Redesigning a three-part contact surface on a bacterial methyltransferase domain

The target is a methyltransferase from the Terrabacteria group, and the chain used here may be only one domain of it. The binder is a minibinder of 94 residues.

Target sequence: MNNKVCVDLIVPSVEERYNVFIPVNKKTIEIIFLLNKAINDMTDGNFLISEHLSLINADTGAIYNVDNTFLENKILNGTKLILL
Starting binder sequence: MEERAEEIFEAMARRAEEGRLSPSQRRRLVRLLQRIFQEGGESEEVKREFVDFVREDVGMDEEEARELVELAVMPELRALLIRYVLAVLRMRRQ

The predicted pose of the binder on its target:
Amino acid sequence: MNNKVCVDLIVPSVEERYNVFIPVNKKTIEIIFLLNKAINDMTDGNFLISEHLSLINADTGAIYNVDNTFLENKILNGTKLILL
Amino acid sequence: MEERAEEIFEAMARRAEEGRLSPSQRRRLVRLLQRIFQEGGESEEVKREFVDFVREDVGMDEEEARELVELAVMPELRALLIRYVLAVLRMRRQ
């Protein structure tokens, strides 16, 4: 869909990897919240690990600014991200 | 610098594989990394807890553990650290 990117999401807290489509115009902090909730729901009985999870580029180690949208953070299709 | 960091991070991963970290030990590692990435290298408490994890759960000696943690908090080594942590967590695929 236009304005979405497909990313590889690595979630160490549940030891899983996902391919997810993310609207590029949402702020990263909103995306982190939605992902955390979705993963918590899928893992049934796990609670949110922290309100202040970080989104990190797995190849560069860059920690993304949560106040930026994905577009502003320049996250492209196929980017490997770590939610930690 | 990077060569030494790779030696130390690789030693951690090798020791963790030999020790067969339990699920609770792996979760403790994840929580320590979360705090380090949130706080950077500024929390001596978090660094001490990480040294204790590396000594007690991974099995490295105190000198190696302290060196590992000082390297692990350096932003320029974060990508390298992540690579070896994913190996410890058995998530190294791609």
């Amino acid at each position: 869909m236009n304005n979405k990117v497909c990313v590889d999401l690595i979630v160490p807290s549940v030891e899983e990897r996902y391919n997810v489509f993310i609207p590029v115009n949402k702020k990263t902090i909103e995306i982190i919240f939605l992902l955390n909730k979705a993963i918590n729901d899928m893992t049934d009985g796990n609670f949110l690990i922290s309100e202040h999870l970080s989104l990190i580029n797995a190849d560069t180690g860059a920690i993304y600014n949560v106040d930026n949208t994905f577009l502003e953070n320049k996250i492209l299709n196929g980017t490997k991200l770590i939610l930690l | 610098m990077e060569e030494r960091a790779e030696e130390i991070f690789e030693a951690m991963a090798r020791r963790a594989e030999e020790g067969r970290l339990s699920p609770s030990q792996r979760r403790r590692l994840v929580r320590l990394l979360q705090r380090i990435f949130q706080e950077g290298g500024e929390s001596e408490e978090v660094k001490r807890e990480f040294v204790d994890f590396v000594r007690e759960d991974v099995g490295m000696d105190e000198e190696e553990a302290r060196e590992l943690v000082e390297l692990a908090v350096m932003p320029e080594l974060r990508a390298l650290l992540i690579r070896y942590v994913l190996a410890v967590l058995r998530m190294r695929r791609q």

The structures and the outcomes described here are all computed: they are a prediction model's reasonable guesses about binding, and nothing was measured.

The site on the target is mostly greasy, with a charged edge. Strand residues I10, V11, I56, I82 and L84 offer hydrophobic side chains, and I63 adds another from a loop. P12 and S13 sit in a loop that leads to the charged strand residues E15, E16 and R17. Two more loops, one with H52 and L53 and the other running from A58 to G61, complete the surface, and both present backbone groups that can form hydrogen bonds.

The starting binder meets this surface with helix 2, helix 5 and the loop at its C-terminal end. On helix 2, R26 forms a salt bridge with target E15, V30 lies against P12 and S13, and L33, Q34 and F37 cover L84, with F37 also reaching I56. Q38 uses its side chain to hydrogen-bond to the backbone of H52. On helix 5, R78 does the same to the backbone of G61 and also contacts I63, while A79, I82, L86 and L89 rest on T60, I82, I10 and P12 respectively. In the terminal loop, M91 touches I10, P12, E15 and E16, and its backbone hydrogen-bonds to R17. Each trial below mutated the best design so far, called the reference, and was compared with it.

Trial 1 was M91L, in the terminal loop. The methionine lay across I10, P12, E15 and E16 of the target, with its backbone bonded to R17. The mutant ranked level with the reference, which was kept. L91 reproduced all of those contacts, backbone bond included. Elsewhere, binder I82 gained A58 and L89 lost P12. Leucine and methionine are both hydrophobic and similar in size, which probably explains the tie.

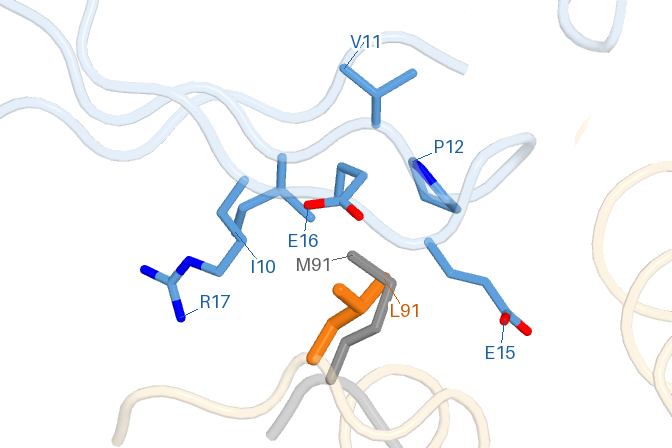
Close-up of M91L, with the old side chain in gray, the new one in orange and target residues I10, V11, P12, E15, E16 and R17 in blue. Each close-up shows one of several predicted models, with close polar atoms joined by dashes; only those that persist from model to model count as bonds in the text.

Trial 2 combined two mutations in the same loop, M91R and R93L. M91 had the contacts just described, while R93 made only marginal contact with target R17. The double mutant underperformed the reference in silico and was not carried forward. R91 held no stable contact with the target, although L93 now lay against E15 and E16. The loss of the methionine's contacts may be to blame, but the two mutations came together and this trial cannot separate them.

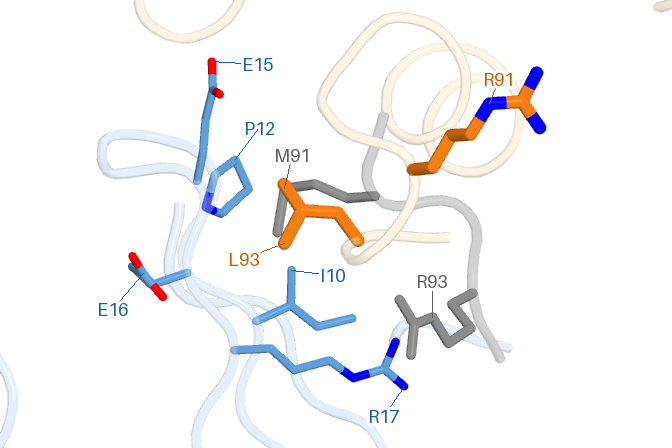
Close-up of M91R and R93L, the old binder laid onto the new pose, with target residues I10, P12, E15, E16 and R17.

Trial 3 was R26L, on helix 2. R26 lay against target E15 and formed a salt bridge with it. The mutant ranked far lower than the reference, which stayed in place. L26 had little more than a grazing contact with E15. Leucine carries no charge, so it could not replace the salt bridge, and that is the likely reason for the drop.

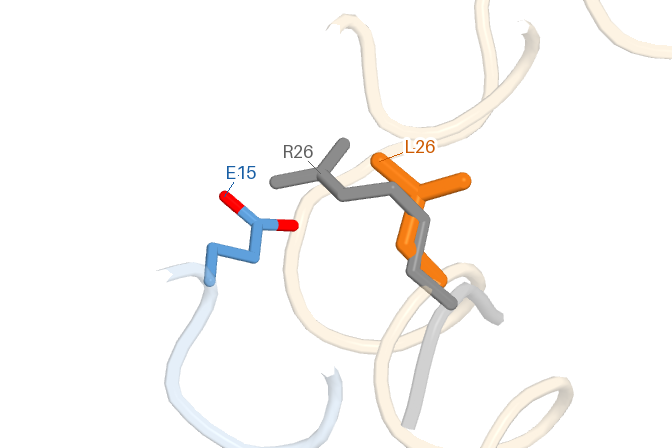
Close-up of R26L, with target residue E15.

Trial 4 tried R26F at the same position, again replacing the arginine paired with E15. Predicted binding was much weaker, and the reference was unchanged. This time the new side chain did find contacts, on both P12 and E15, and binder R92 even formed a salt bridge of its own with E15. M91, however, lost P12, E15 and E16. The aromatic ring seems not to have made up for the missing positive charge at position 26.

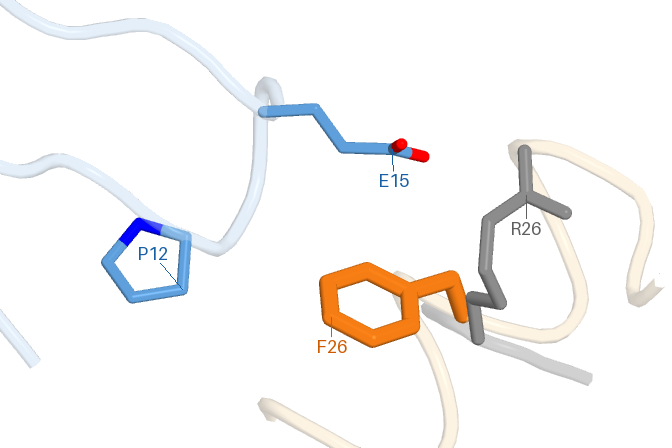
Close-up of R26F, with target residues P12 and E15.

Trial 5 moved along helix 2 to Q34F. Q34 rested on target L84. The phenylalanine version was a poorer predicted binder, and the reference stood. F34 still covered L84, but nearby Q38 lost its hydrogen bond to the backbone of H52. The bulk of the new ring may have disturbed that neighbor, since the direct contact itself was retained.

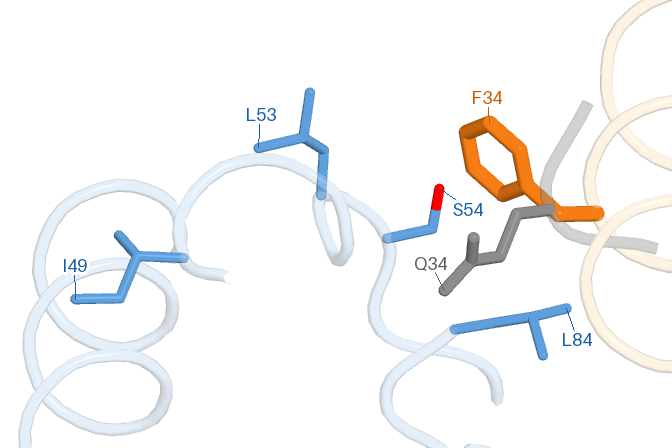
Close-up of Q34F, with target residues I49, L53, S54 and L84.

Trial 6 returned to position 26 with R26D, which swapped the positive partner of E15 for a negative one. This mutant ranked far below the reference and was set aside. D26 sat close to E15 with the same charge, and a new contact between binder L86 and P12 did not rescue the design. Repulsion between the two acids, added to the loss of the salt bridge, is the probable cause.

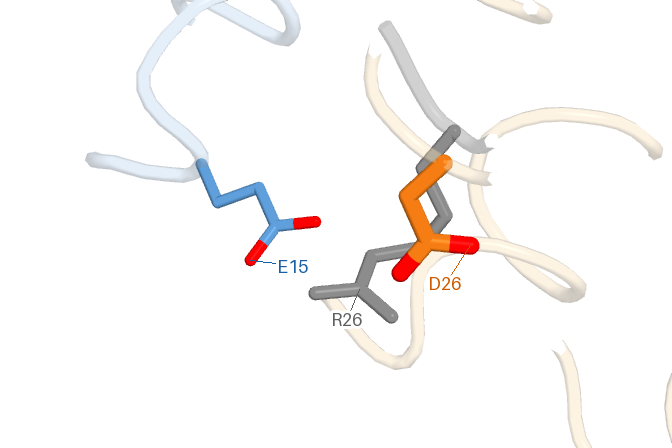
Close-up of R26D, with target residue E15.

Trial 7 was L89R, on helix 5, where the leucine lay against target P12. In silico the mutant underperformed by a wide margin, so the reference did not change. The prediction could not place R89 against the target with any confidence, so its contacts cannot be read. A charged side chain is probably a poor substitute for a greasy one beside a proline.

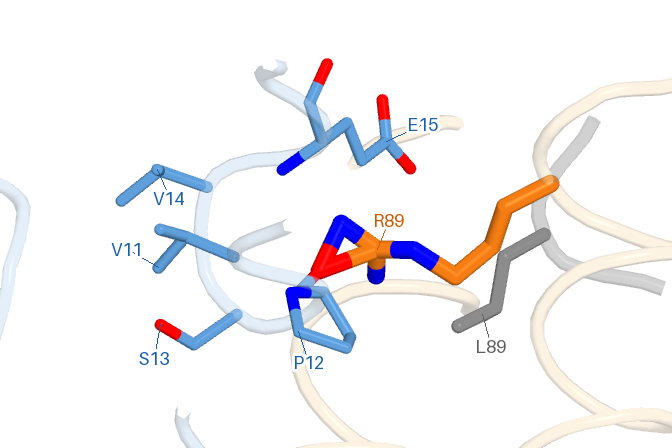
Close-up of L89R, with target residues V11, P12, S13, V14 and E15.

Trial 8 was Q34R. As before, the glutamine touched only L84. The arginine version outperformed the reference in silico and became the new reference. R34 kept L84 and added L53. Arginine is longer than glutamine, and the additional contact is the likely source of the gain.

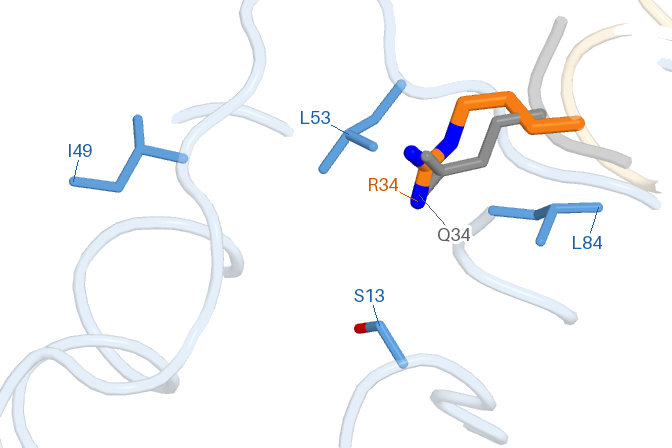
Close-up of Q34R, with target residues S13, I49, L53 and L84.

Trial 9, built on the Q34R design, paired R28E on helix 2 with M91L in the terminal loop. R28 made no stable contact with the target, while M91 still covered I10, P12, E15 and E16 and bonded to R17 through its backbone. The pair ranked about even with the reference, which was retained. E28 was as detached from the target as R28 had been. L91 held the same four residues, though its backbone bond to R17 was no longer seen. The similar hydrophobic side chains at 91 probably account for much of the tie.

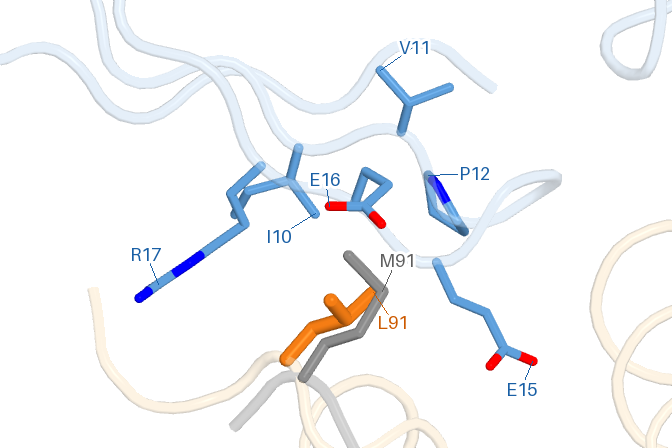
Close-up of M91L, from the trial that also carried R28E, with target residues I10, V11, P12, E15, E16 and R17.

Trial 10 combined F37V on helix 2 with I82L on helix 5. F37 covered target I56 and L84, and binder I82 lay against the target's own I82. The double mutant was a better predicted binder and became the reference. V37 now touched I56 and I63, while L82 reached I56 as well as I82. The two side chains may share the greasy surface around I56 more effectively, but the mutations were made together, so neither can claim the gain.

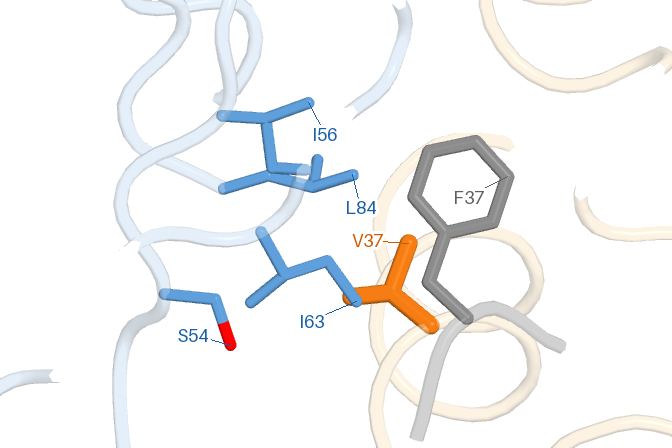
Close-up of F37V, from the trial that also carried I82L, with target residues S54, I56, I63 and L84.

Trial 11 repeated M91L on this newer reference. M91 still lay on I10, P12, E15 and E16, but the backbone bond to R17 now came from its neighbor R92. There was no real difference in rank, and the reference held. L91 took over the same four contacts, while binder L82 lost I56. As before, one hydrophobic side chain seems to have stood in for another of similar size.

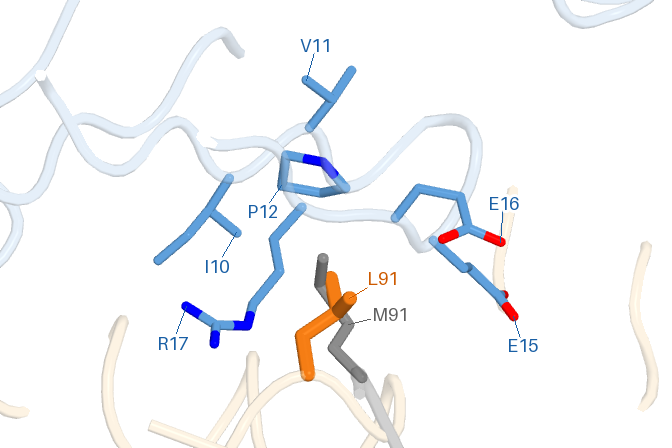
Close-up of M91L, with target residues I10, V11, P12, E15, E16 and R17.

Trial 12 put L89R into the newer reference, where L89 again sat on P12. Predicted binding was far weaker, and the mutation was dropped. Here R89 was clearly placed, lying against E15 and forming a salt bridge with it. The whole pose shifted, however: R78 lost G61 and I63, and A79 lost T60, although R83 gained a hydrogen bond to the backbone of A58. The new salt bridge apparently could not repay the loss of a hydrophobic residue at 89 and the contacts that went with it.

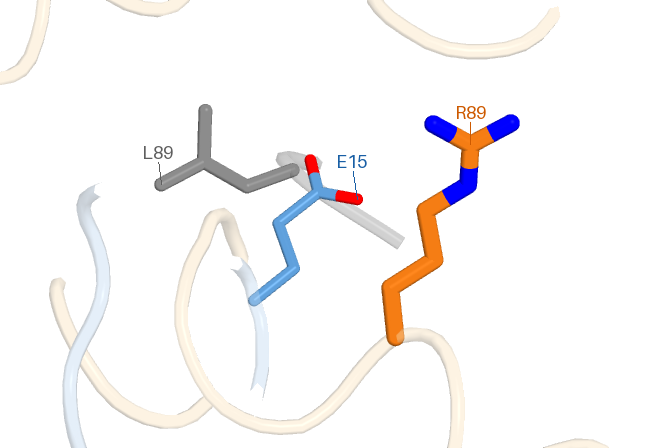
Close-up of L89R, the old binder laid onto the new pose, with target residue E15.

Trial 13 was E6D, on helix 1, where the glutamate had no stable contact with the target. The mutant matched the reference, which was kept. D6 made no contact either. The mutation preserves the charge and lies away from the interface, so a tie is unsurprising.

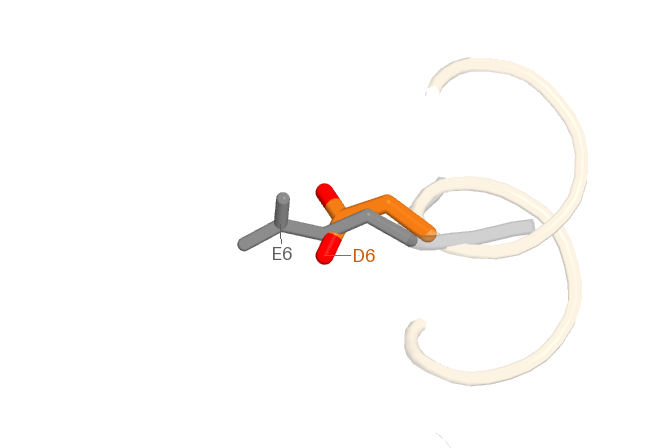
Close-up of E6D, where no target residue is close enough to be drawn.

Trial 14 changed two neighbors in the terminal loop, R92P and R93L. The backbone of R92 hydrogen-bonded to target R17, and R93 scarcely met that same residue. The double mutant ranked about the same, and the reference stayed. P92 kept the backbone bond and L93 settled on A58, while L82 lost I56. That gain and loss may have offset each other, though the contacts do not settle it.

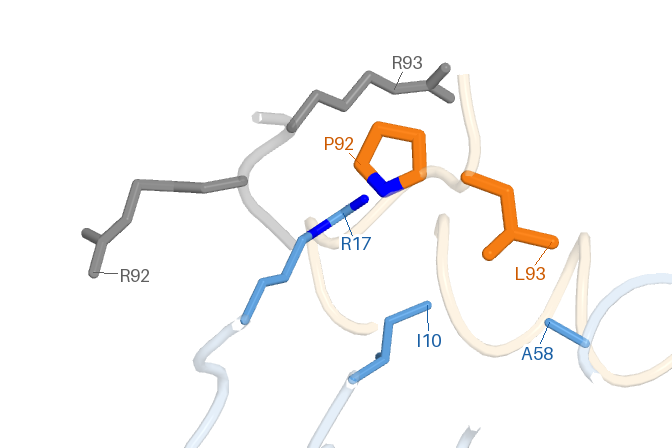
Close-up of R92P and R93L, the old binder laid onto the new pose, with target residues I10, R17 and A58.

Trial 15 tested R93L by itself, replacing an arginine with only a slight contact to R17. It neither outperformed nor underperformed the reference to any meaningful degree, and nothing was carried forward. L93 lay on I10 and A58, and V37 picked up L84, but L82 again lost I56. The new hydrophobic contacts brought no predicted benefit, perhaps because of that loss.

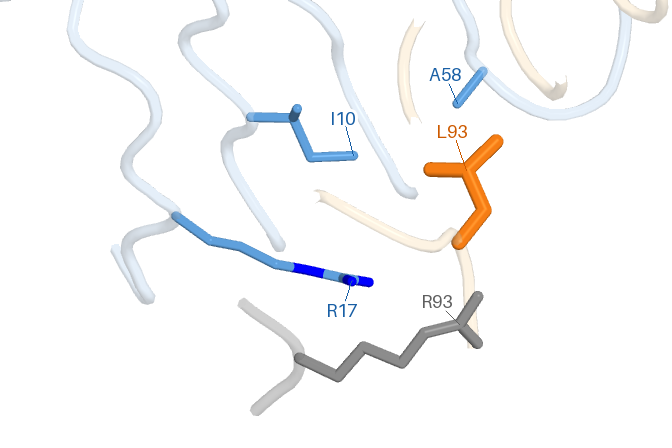
Close-up of R93L, the old binder laid onto the new pose, with target residues I10, R17 and A58.

Trial 16 was R92G, which removed the side chain from the residue whose backbone bonded to R17. The rank was essentially unchanged, and so was the reference. G92 kept the backbone bond, which suggests that the arginine side chain had been adding little.

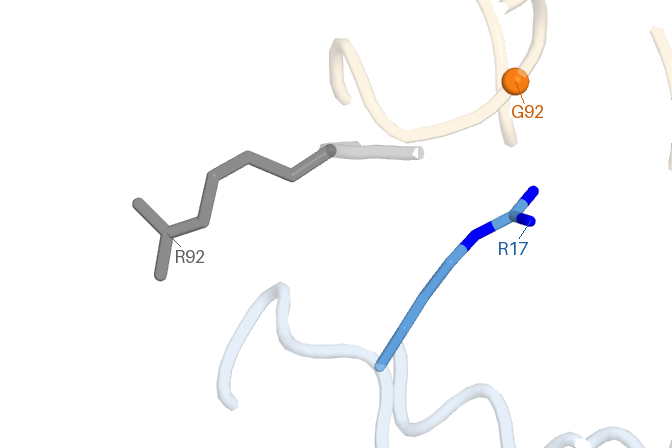
Close-up of R92G, the old binder laid onto the new pose, with target residue R17.

Trial 17 was R92P alone, at the same backbone contact with R17. Once more the mutant was on a par with the reference, which was not replaced. P92 made only slight contact with R17, and the hydrogen bond was gone. That bond therefore seems to count for little in the predicted ranking.

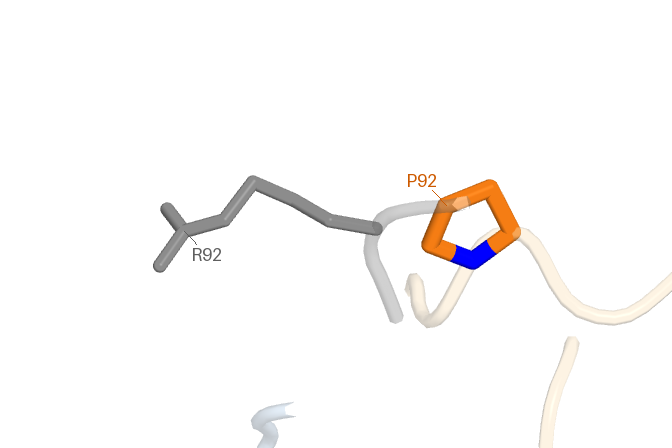
Close-up of R92P, the old binder laid onto the new pose, where no target residue is close enough to be drawn.

The best design overall was therefore the one set in trial 10, which carries Q34R, F37V and I82L and ranks higher than the starting binder. Its interface is predicted with confidence.

Final binder sequence: MEERAEEIFEAMARRAEEGRLSPSQRRRLVRLLRRIVQEGGESEEVKREFVDFVREDVGMDEEEARELVELAVMPELRALLLRYVLAVLRMRRQ

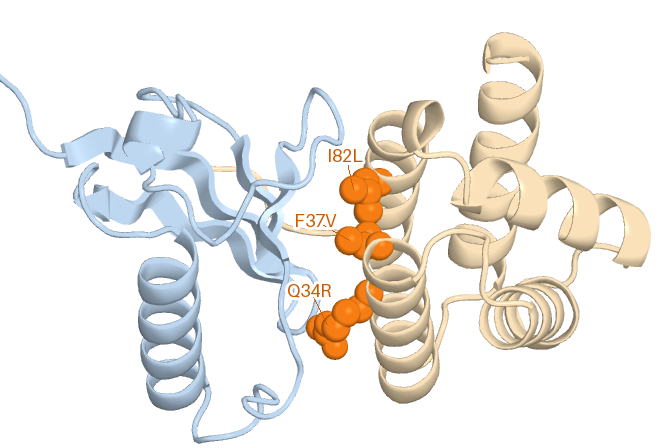
The whole final complex, with the target in pale blue, the binder in pale orange and the side chains that differ from the start shown as orange spheres.

For this target, the predictions favor a binder that answers the acidic edge with a positive charge and the rest of the site with well-fitted hydrophobic side chains. The clearest position is 26, which wants arginine opposite E15. Leucine, phenylalanine and aspartate all ranked far lower there, so neither greasy contact nor an acid is a substitute. Position 89, beside P12, wants to stay hydrophobic: arginine failed badly in two different references, even when it found a salt bridge with E15. Position 34 favors a long, polar side chain that can reach both L53 and L84, with arginine ahead of glutamine and phenylalanine behind it.

Around I56, valine at 37 and leucine at 82 are favored as a pair, with their separate contributions unknown. Position 91 accepts methionine or leucine equally. Arginine there is best avoided, with some doubt, because it was tried only alongside R93L; that mutation was neutral by itself, though in a later reference. Positions 92 and 93 tolerated every change tried in the later reference, and mutations at 6 and 28, away from the target, brought no visible gain. V30, L33, Q38, R78, A79 and L86 also line the interface but were never mutated, so the case for keeping them rests on their predicted contacts alone.